The target is an HPt domain-containing protein.

Target sequence: MLVAQRIESSAFDRPLDLVHLSRQTLGDRHLEREVLSIFRSQARKVLFQLEALTDPSNRLEIAHALNGSAKGVGAWRVATAAEALENAARTGAPVGEPLAVLAECISEVVGEIEDLLTEA

Starting antibody Fv, with heavy (H:) and light (L:) chains each numbered sequentially: VH: QVQLKQSGPGLVQPGGSLSITCTVSGFKLRHQDIHWVRQSPGKGLEWLGVIDDGGDTNYNTPFTSRLSINKDNSKSQVFFKMNSLQSNDTAIYYCARSLNHPHIGFDYWGQGTLVTVSA VL: DIQMTQSPVILSVSPGERVSFSCRASQSVGLRLHWYQQRTNGSPRLLIKYASGLDSGIPSRFSGSGSGTDFTLSINSVESEDIADYYCQQVGGTPHTFGAGTKLELK

Modelled complex:
């Protein structure tokens, strides 16, 4: 029997949790846009750094910092992917898949931010 | 779901021009980069250039004077144009998608367009 | 330009055998190395992202390893559907460059 399940929208259904962001910025729309622009630039830069590393010594710290920034703006999927990369770096596991997932999550949230910043 | 469809094969005379349209579906062109790659028996796979999500282009150096890539996000189309073709430009030309970060692999490819430059 | 050297040119193996493909970059590309499969008359298909990450839908018999300049693609038990050409691609520098490929054939 197939029952239509009520799917609760969660903070993880979207690339960006706008309710969380609004609470963090106290509803200041100018500040929200500025924070999103900064996070977009930071996320791109961090991904570029992670891709270039052949030495794991800094990978953990860089992924950890991104995790924190992502939680701050409500980019929960990015935070989860950054944590997965942290765990792979900590355990010496192959990093290719967690890095690919992180890149996808960053691309997704950057696209959402681009859409938000271009809306009237 | 994700699909890149290229316009059909071309026969080009030496010195002529090549135009290929890549029509995409299953994703928004404004969020993705589209790369062009050609494949020939003598040279294998050769990256030609990219148009990024914002519409900026980067071309492989030997092609900068004769290659033009443009797009129309609303029509989900990318337009490839190359001028001054010679016999060594005979190849299969591909469009391929990457995420809006150029360091991620090309996850979906068009079917290819065979271009023959006759002597 | 970053040159990508693949070896060997041809691998001829029996079904069920393990096979490895080598790819070497002329300078470090970090983890910015991808692998593609191309069957006869087909377009390239992404197999491995960032040296070691299987793309969605790729069988677990495929694996990748390496970083910097030396990379390996492996199939732990070759099947008849794996007959194809295999290419590595670096995206660490512009222009993005491919190796010349390794042909896998079955005996």
């Amino acid at each position: 029997m197939l029952v239509a399940q009520r799917i609760e929208s969660s903070a993880f259904d979207r690339p960006l949790d706008l309710v969380h962001l609004s609470r963090q910025t106290l509803g200041d729309r100018h500040l929200e846009r500025e924070v999103l622009s900064i996070f977009r630039s930071q996320a791109r830069k961090v991904l570029f750094q992670l891709e270039a590393l052949t030495d794991p010594s800094n990978r953990l710290e860089i992924a950890h910092a991104l995790n924190g920034s992502a939680k701050g703006v409500g980019a929960w999927r990015v935070a989860t992917a950054a944590e997965a990369l942290e765990n792979a770096a900590r355990t010496g596991a192959p990093v290719g898949e967690p890095l690919a997932v992180l890149a996808e999550c960053i691309s997704e949230v950057v696209g959402e931010i681009e859409d938000l910043l271009t809306e009237a | 779901q994700v699909q890149l469809k290229q316009s059909g094969p071309g026969l080009v005379q030496p010195g002529g021009s090549l135009s290929i349209t890549c029509t995409v579906s299953g994703f928004k062109l404004r969020h993705q980069d589209i790369h062009w790659v050609r494949q020939s028996p003598g040279k294998g796979l050769e990256w030609l250039g990219v148009i990024d999500d914002g519409g900026d282009t980067n071309y492989n150096t030997p092609f900068t004077s004769r290659l033009s890539i443009n797009k129309d996000n609303s029509k989900s189309q990318v337009f490839f144009k190359m001028n001054s073709l010679q016999s060594n430009d005979t190849a299969i030309y591909y469009c391929a998608r990457s995420l809006n970060h150029p360091h991620i692999g090309f996850d979906y490819w068009g079917q290819g367009t065979l271009v023959t430059v006759s002597a | 330009d970053i040159q990508m050297t693949q070896s060997p040119v041809i691998l001829s193996v029996s079904p069920g055998e393990r096979v490895s493909f080598s790819c070497r970059a002329s300078q470090s590309v970090g983890l910015r190395l991808h692998w593609y499969q191309q069957r006869t008359n087909g377009s390239p298909r992404l197999l491995i992202k960032y040296a070691s990450g299987l793309d969605s839908g790729i069988p677990s018999r495929f694996s990748g390893s390496g970083s910097g300049t030396d990379f390996t693609l492996s199939i732990n038990s070759v099947e008849s559907e794996d007959i194809a050409d295999y290419y590595c691609q670096q995206v660490g520098g512009t222009p993005h460059t491919f190796g010349a490929g390794t042909k896998l054939e079955l005996k």

All structures and changes in binding described here come from computation, not measurement.

## Mutant 1: H:99

The edit is L to I at position H:99, in CDR-H3, and it does essentially nothing to predicted binding. Leucine rests against target residues E104 and S107 (target residues carry no prefix). Isoleucine keeps only E104, which H:I104 now also touches, perhaps compensating. The starting design remains the template, the best design so far, on which the next mutant is built.

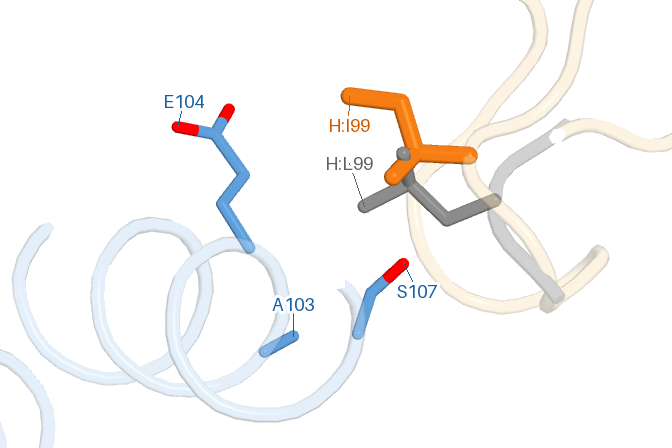
L to I at H:99 beside A103, E104 and S107, with the old side chain gray, the new one orange and target residues blue. The close-ups each come from a single predicted structure, whose polar contacts are dashed; the text follows the consensus of the predictions, so the two can differ.

## Mutant 2: H:31

Relative to the template, H to R at position H:31, in CDR-H1, makes the antibody a better predicted binder. Histidine lies against G111 and hydrogen-bonds to D115. Arginine keeps the G111 contact and forms salt bridges with both E112 and D115, so its length and positive charge appear to suit this acidic stretch of helix. This mutant becomes the template.

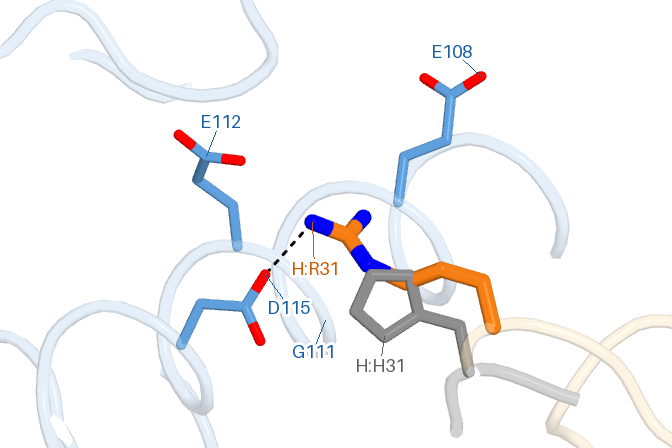
H to R at H:31, with E108, G111, E112 and D115.

## Mutant 3: H:53

For D to N at position H:53, in CDR-H2, the computed result is a gain in binding. Aspartate holds a negative charge close to E114. Asparagine, similar in size but neutral, only grazes that glutamate, so the benefit probably comes from relieving repulsion. The edit joins the template.

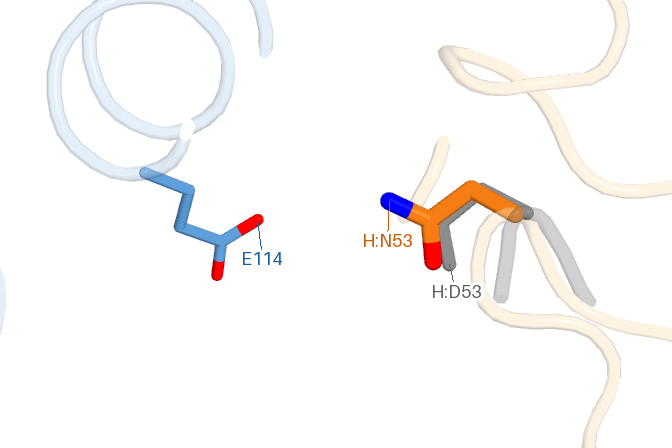
D to N at H:53, with E114.

## Mutant 4: L:93

With G to D at position L:93, in CDR-L3, predicted affinity holds steady. Neither residue makes a lasting contact with the target, and the loss of packing between H:H101 and E51 carries no evident cost. The template stays as it is.

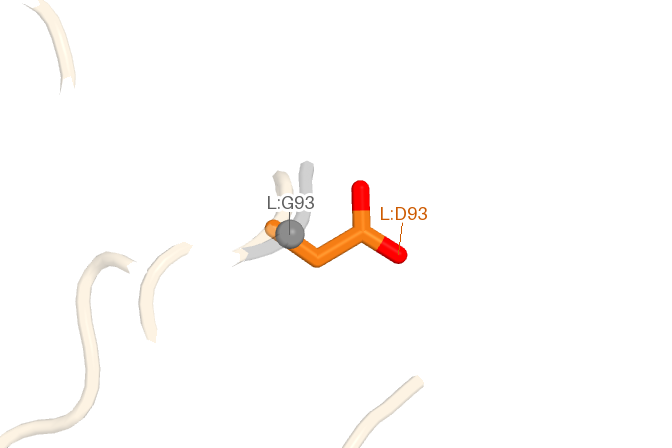
G to D at L:93, with no target residue near enough to draw.

## Mutant 5: L:31 and L:50

Between the template and a mutant with L to W at position L:31 and Y to M at position L:50, the better predicted binder is the template, by far. In CDR-L1, L:L31 makes a backbone-to-backbone hydrogen bond with E51 and leans on L99. In CDR-L2, L:Y50 hydrogen-bonds to E51 and nestles among E51, G96, L99, A100 and A103.

The mutant cannot be placed reliably on the target. Tryptophan's bulk, the loss of tyrosine or both could be responsible, and neither edit is kept.

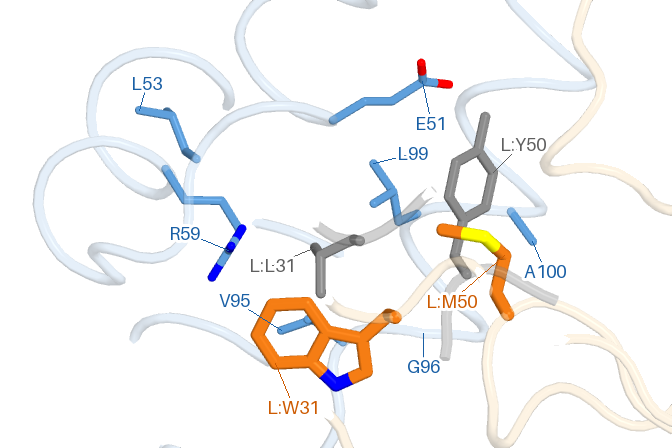
L to W at L:31 and Y to M at L:50, with target residues including E51, G96, L99 and A100.

## Mutant 6: H:30

Changing R to S at position H:30, in CDR-H1, does next to nothing to modelled binding. Arginine forms a salt bridge with D115, whereas serine has no stable partner. The bridge may be dispensable because H:R31 also engages D115. The template keeps its arginine.

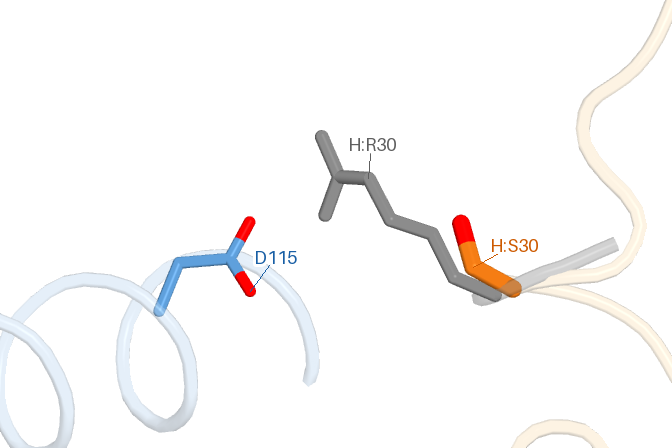
R to S at H:30, with D115.

## Mutant 7: H:99 and L:31

Together, L to Y at position H:99 and L to N at position L:31 make the antibody a far poorer predicted binder. In the template, H:L99 touches E104 and S107, while L:L31 meets L99 and the E51 backbone. The mutant has no trustworthy bound arrangement from which to read new contacts. A polar asparagine may suit L99 poorly, but its effect cannot be separated from the tyrosine's. Both edits are dropped.

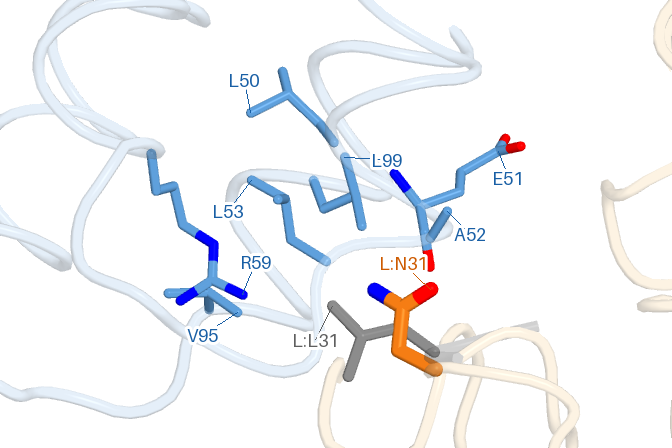
L to N at L:31, overlaid on the template's pose, with target residues including E51, V95 and L99.

## Mutant 8: H:31

For R to H at position H:31, the computed result is a loss of binding relative to the template. Histidine offers a hydrogen bond to D115 in place of the salt bridges and G111 contact, and CDR-H3 loses some packing against F48 and E51. New contacts from H:N53 and L:R32 do not make up the difference. This reversal supports the value of arginine, which stays.

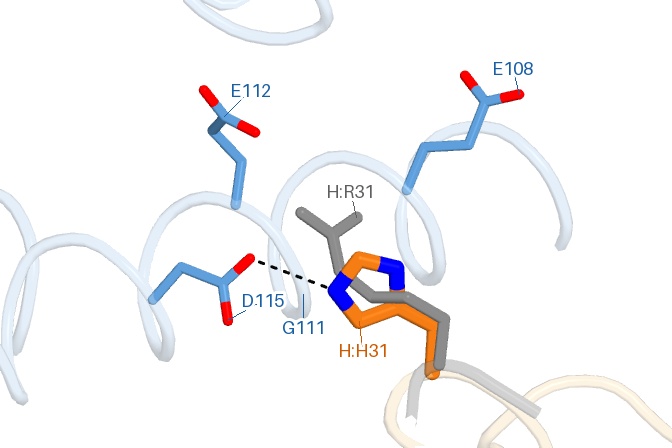
R to H at H:31, with E108, G111, E112 and D115.

## Mutant 9: L:29

After V to I at position L:29, in CDR-L1, expected affinity is about the same. Both side chains only brush E51, so the extra carbon seems to have little to work with. L:R32 picks up a contact with A52, without evident benefit. The edit is not carried forward.

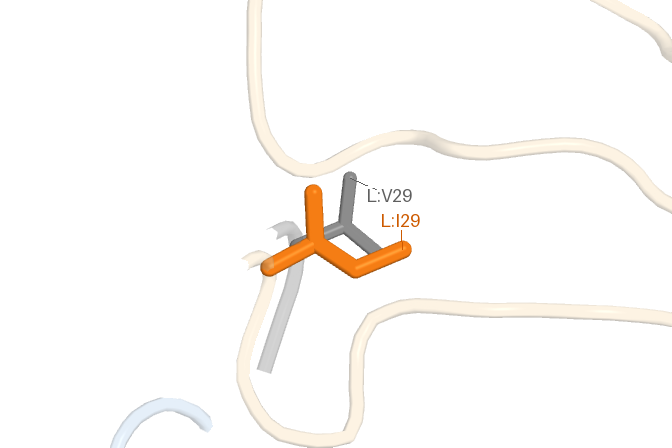
V to I at L:29, with no target residue within drawing range.

## Mutant 10: H:30 and L:32

Of the template and a mutant with R to S at position H:30 and R to K at position L:32, neither is predicted to bind better. Serine again gives up the D115 bridge. In CDR-L1, lysine stays against E51 but lacks arginine's salt bridge to it and hydrogen bond to the F48 backbone. Those particular bonds therefore look expendable. The template is unchanged.

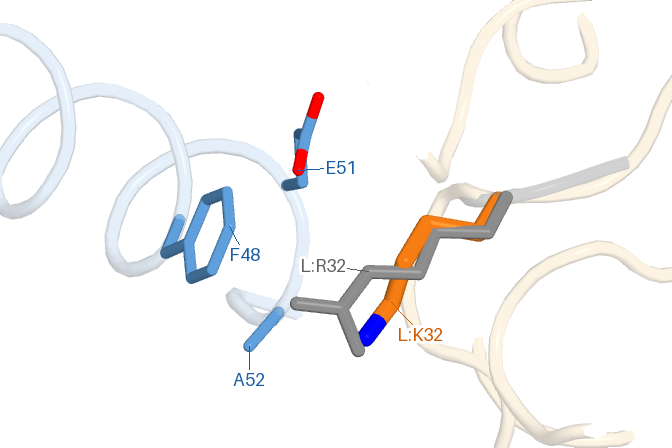
R to K at L:32, with F48, E51 and A52.

## Mutant 11: L:32

The edit R to H at position L:32 sharply reduces predicted binding. Like lysine, histidine retains only the packing against E51. This time, however, L:L31 also loses its hold on E51 and L99, and H:P102 loses F48. A long, positive side chain may help seat this region in a way that a shorter, mostly neutral ring cannot. Arginine stays.

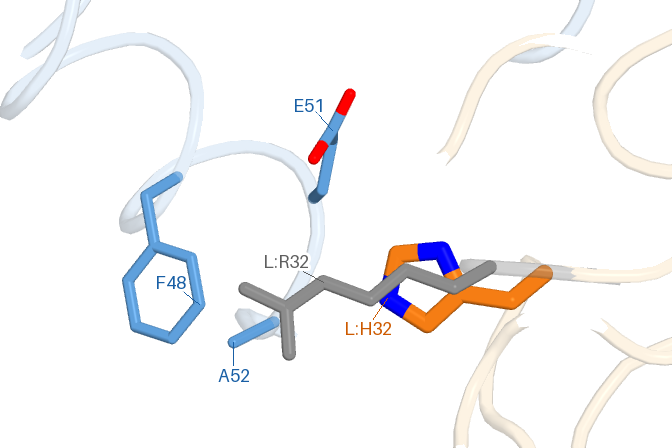
R to H at L:32, with F48, E51 and A52.

## Mutant 12: L:31

Relative to the template, L to I at position L:31 gives an equivalent predicted binder. Leucine's backbone hydrogen bond and packing give way to glancing contacts with E51, V95 and L99. L:R32 also loses its contacts with F48 and E51, and L:D55 approaches the like-charged E104. Despite new contacts from H:R31 and H:L99, these changes do not readily explain the tie. Leucine is retained.

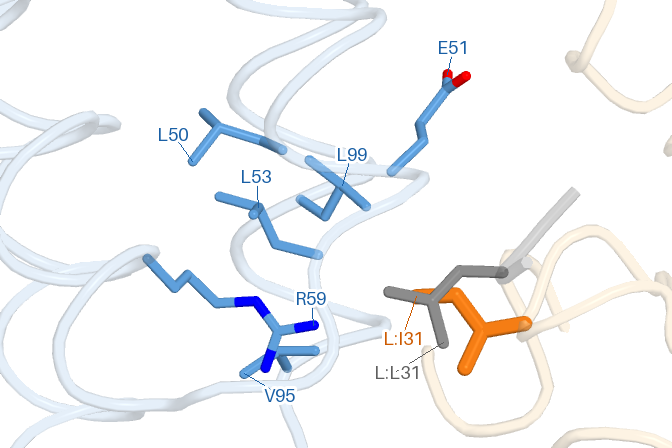
L to I at L:31, with target residues including E51, V95 and L99.

## Mutant 13: L:50

For Y to K at position L:50, the computed result is a large loss of binding. Tyrosine hydrogen-bonds to E51 and covers the patch formed by G96, L99, A100 and A103. With lysine, no dependable complex emerges. These mostly small, nonpolar residues probably favor a broad ring over a flexible, charged chain. The template keeps tyrosine.

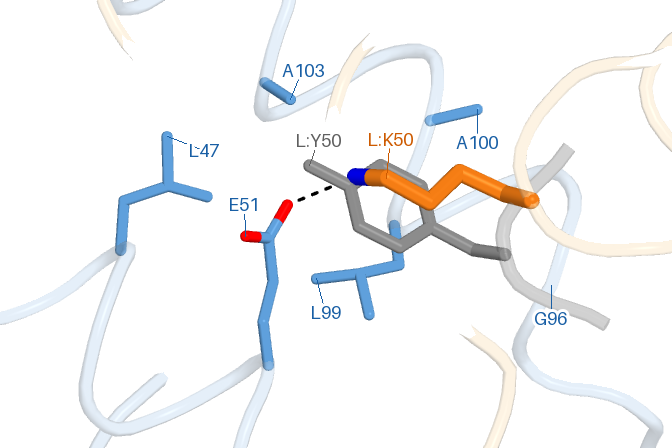
Y to K at L:50, with L47, E51, G96, L99, A100 and A103.

## Mutant 14: H:99

With L to G at position H:99, modelled affinity holds level. Glycine scarcely reaches E104 and S107, where leucine sits snugly, and L:R32 loses its polar bonds. Neighbors may compensate: H:N100 gains a backbone hydrogen bond to S107, and H:I104 settles against A103 and E104. The edit is not adopted.

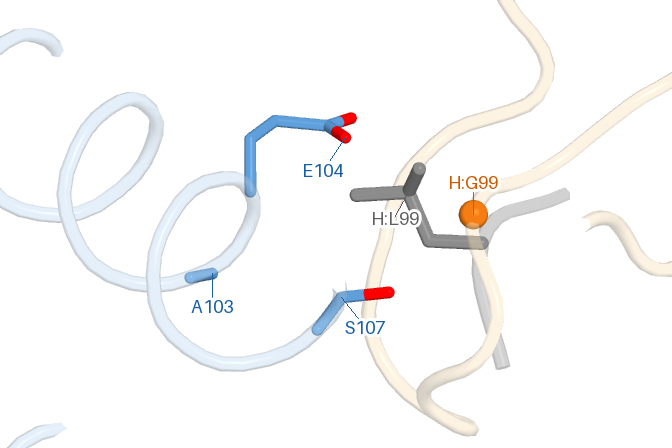
L to G at H:99, with A103, E104 and S107.

## Mutant 15: L:53

Between the template and a mutant with G to I at position L:53, in CDR-L2, the template is predicted to bind far better. Glycine only skims G96 and E97, yet with isoleucine the antibody's placement becomes uncertain. There may be no room for a branched side chain, or the loop may need glycine's backbone freedom. Glycine stays.

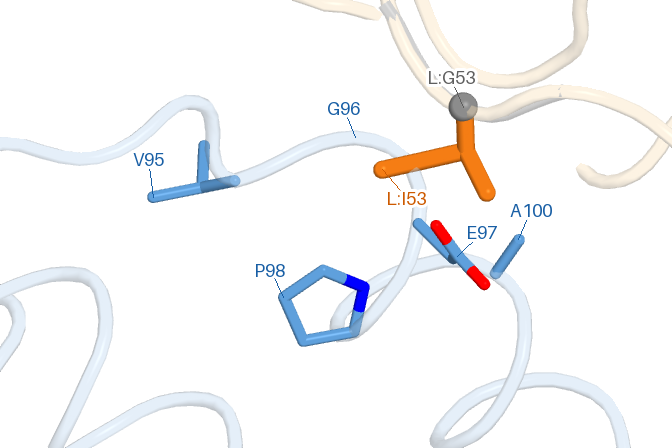
G to I at L:53, overlaid on the template's pose, with V95, G96, E97, P98 and A100.

## Mutant 16: H:99 and H:104

Combining L to F at position H:99 with I to T at position H:104, both in CDR-H3, improves predicted binding. Phenylalanine lies against E104 and S107 as leucine does, and threonine, like isoleucine, hardly meets A103. H:N100 gains a backbone hydrogen bond to S107, while L:R32 trades its polar bonds for contact with A52.

The loop may fit the helix better, but similar shifts bring no gain in mutant 14, so the contacts leave the cause open. Neither edit can be credited alone, and both enter the template.

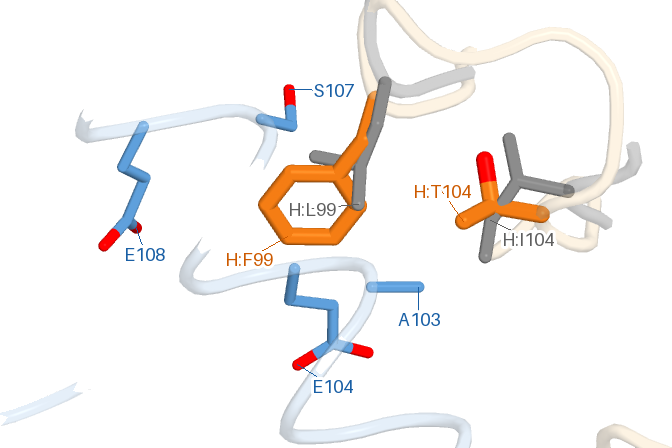
L to F at H:99 and I to T at H:104, with A103, E104, S107 and E108.

## The resulting design

The best design overall is mutant 16, which carries H:R31, H:N53, H:F99 and H:T104. It is predicted to bind far better than the starting antibody, and its interface is modelled with confidence.

Final sequence: VH: QVQLKQSGPGLVQPGGSLSITCTVSGFKLRRQDIHWVRQSPGKGLEWLGVIDNGGDTNYNTPFTSRLSINKDNSKSQVFFKMNSLQSNDTAIYYCARSFNHPHTGFDYWGQGTLVTVSA VL: DIQMTQSPVILSVSPGERVSFSCRASQSVGLRLHWYQQRTNGSPRLLIKYASGLDSGIPSRFSGSGSGTDFTLSINSVESEDIADYYCQQVGGTPHTFGAGTKLELK

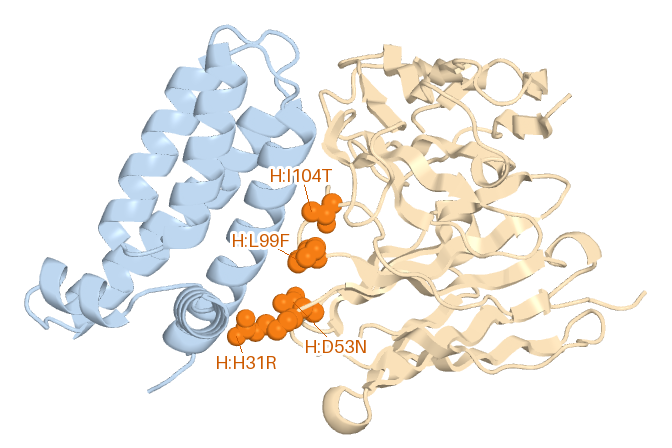
The whole final complex, with the target pale blue, the binder pale orange and side chains that differ from the start as orange spheres.

## What this target wants

At the acidic patch of E112, E114 and D115, the predictions favor complementary charge: arginine at H:31, and neutral asparagine over aspartate at H:53. With H:R31 present, the arginine at H:30 is optional.

On the light chain, they favor tyrosine at L:50 to span E51 and the nonpolar patch around L99, glycine at L:53, leucine or isoleucine at L:31, and arginine or lysine at L:32.

In CDR-H3, they favor phenylalanine at H:99 paired with threonine at H:104, although H:99 tolerates even glycine. H:H101, H:P102 and H:H103 cover the surface around F48 and E51, and framework residue L:K49 forms a salt bridge with E104, but alternatives at these positions are untested.

The predictions argue against histidine at H:31 or L:32, lysine at L:50 and isoleucine at L:53. They also disfavor the pairs L:W31 with L:M50 and H:Y99 with L:N31.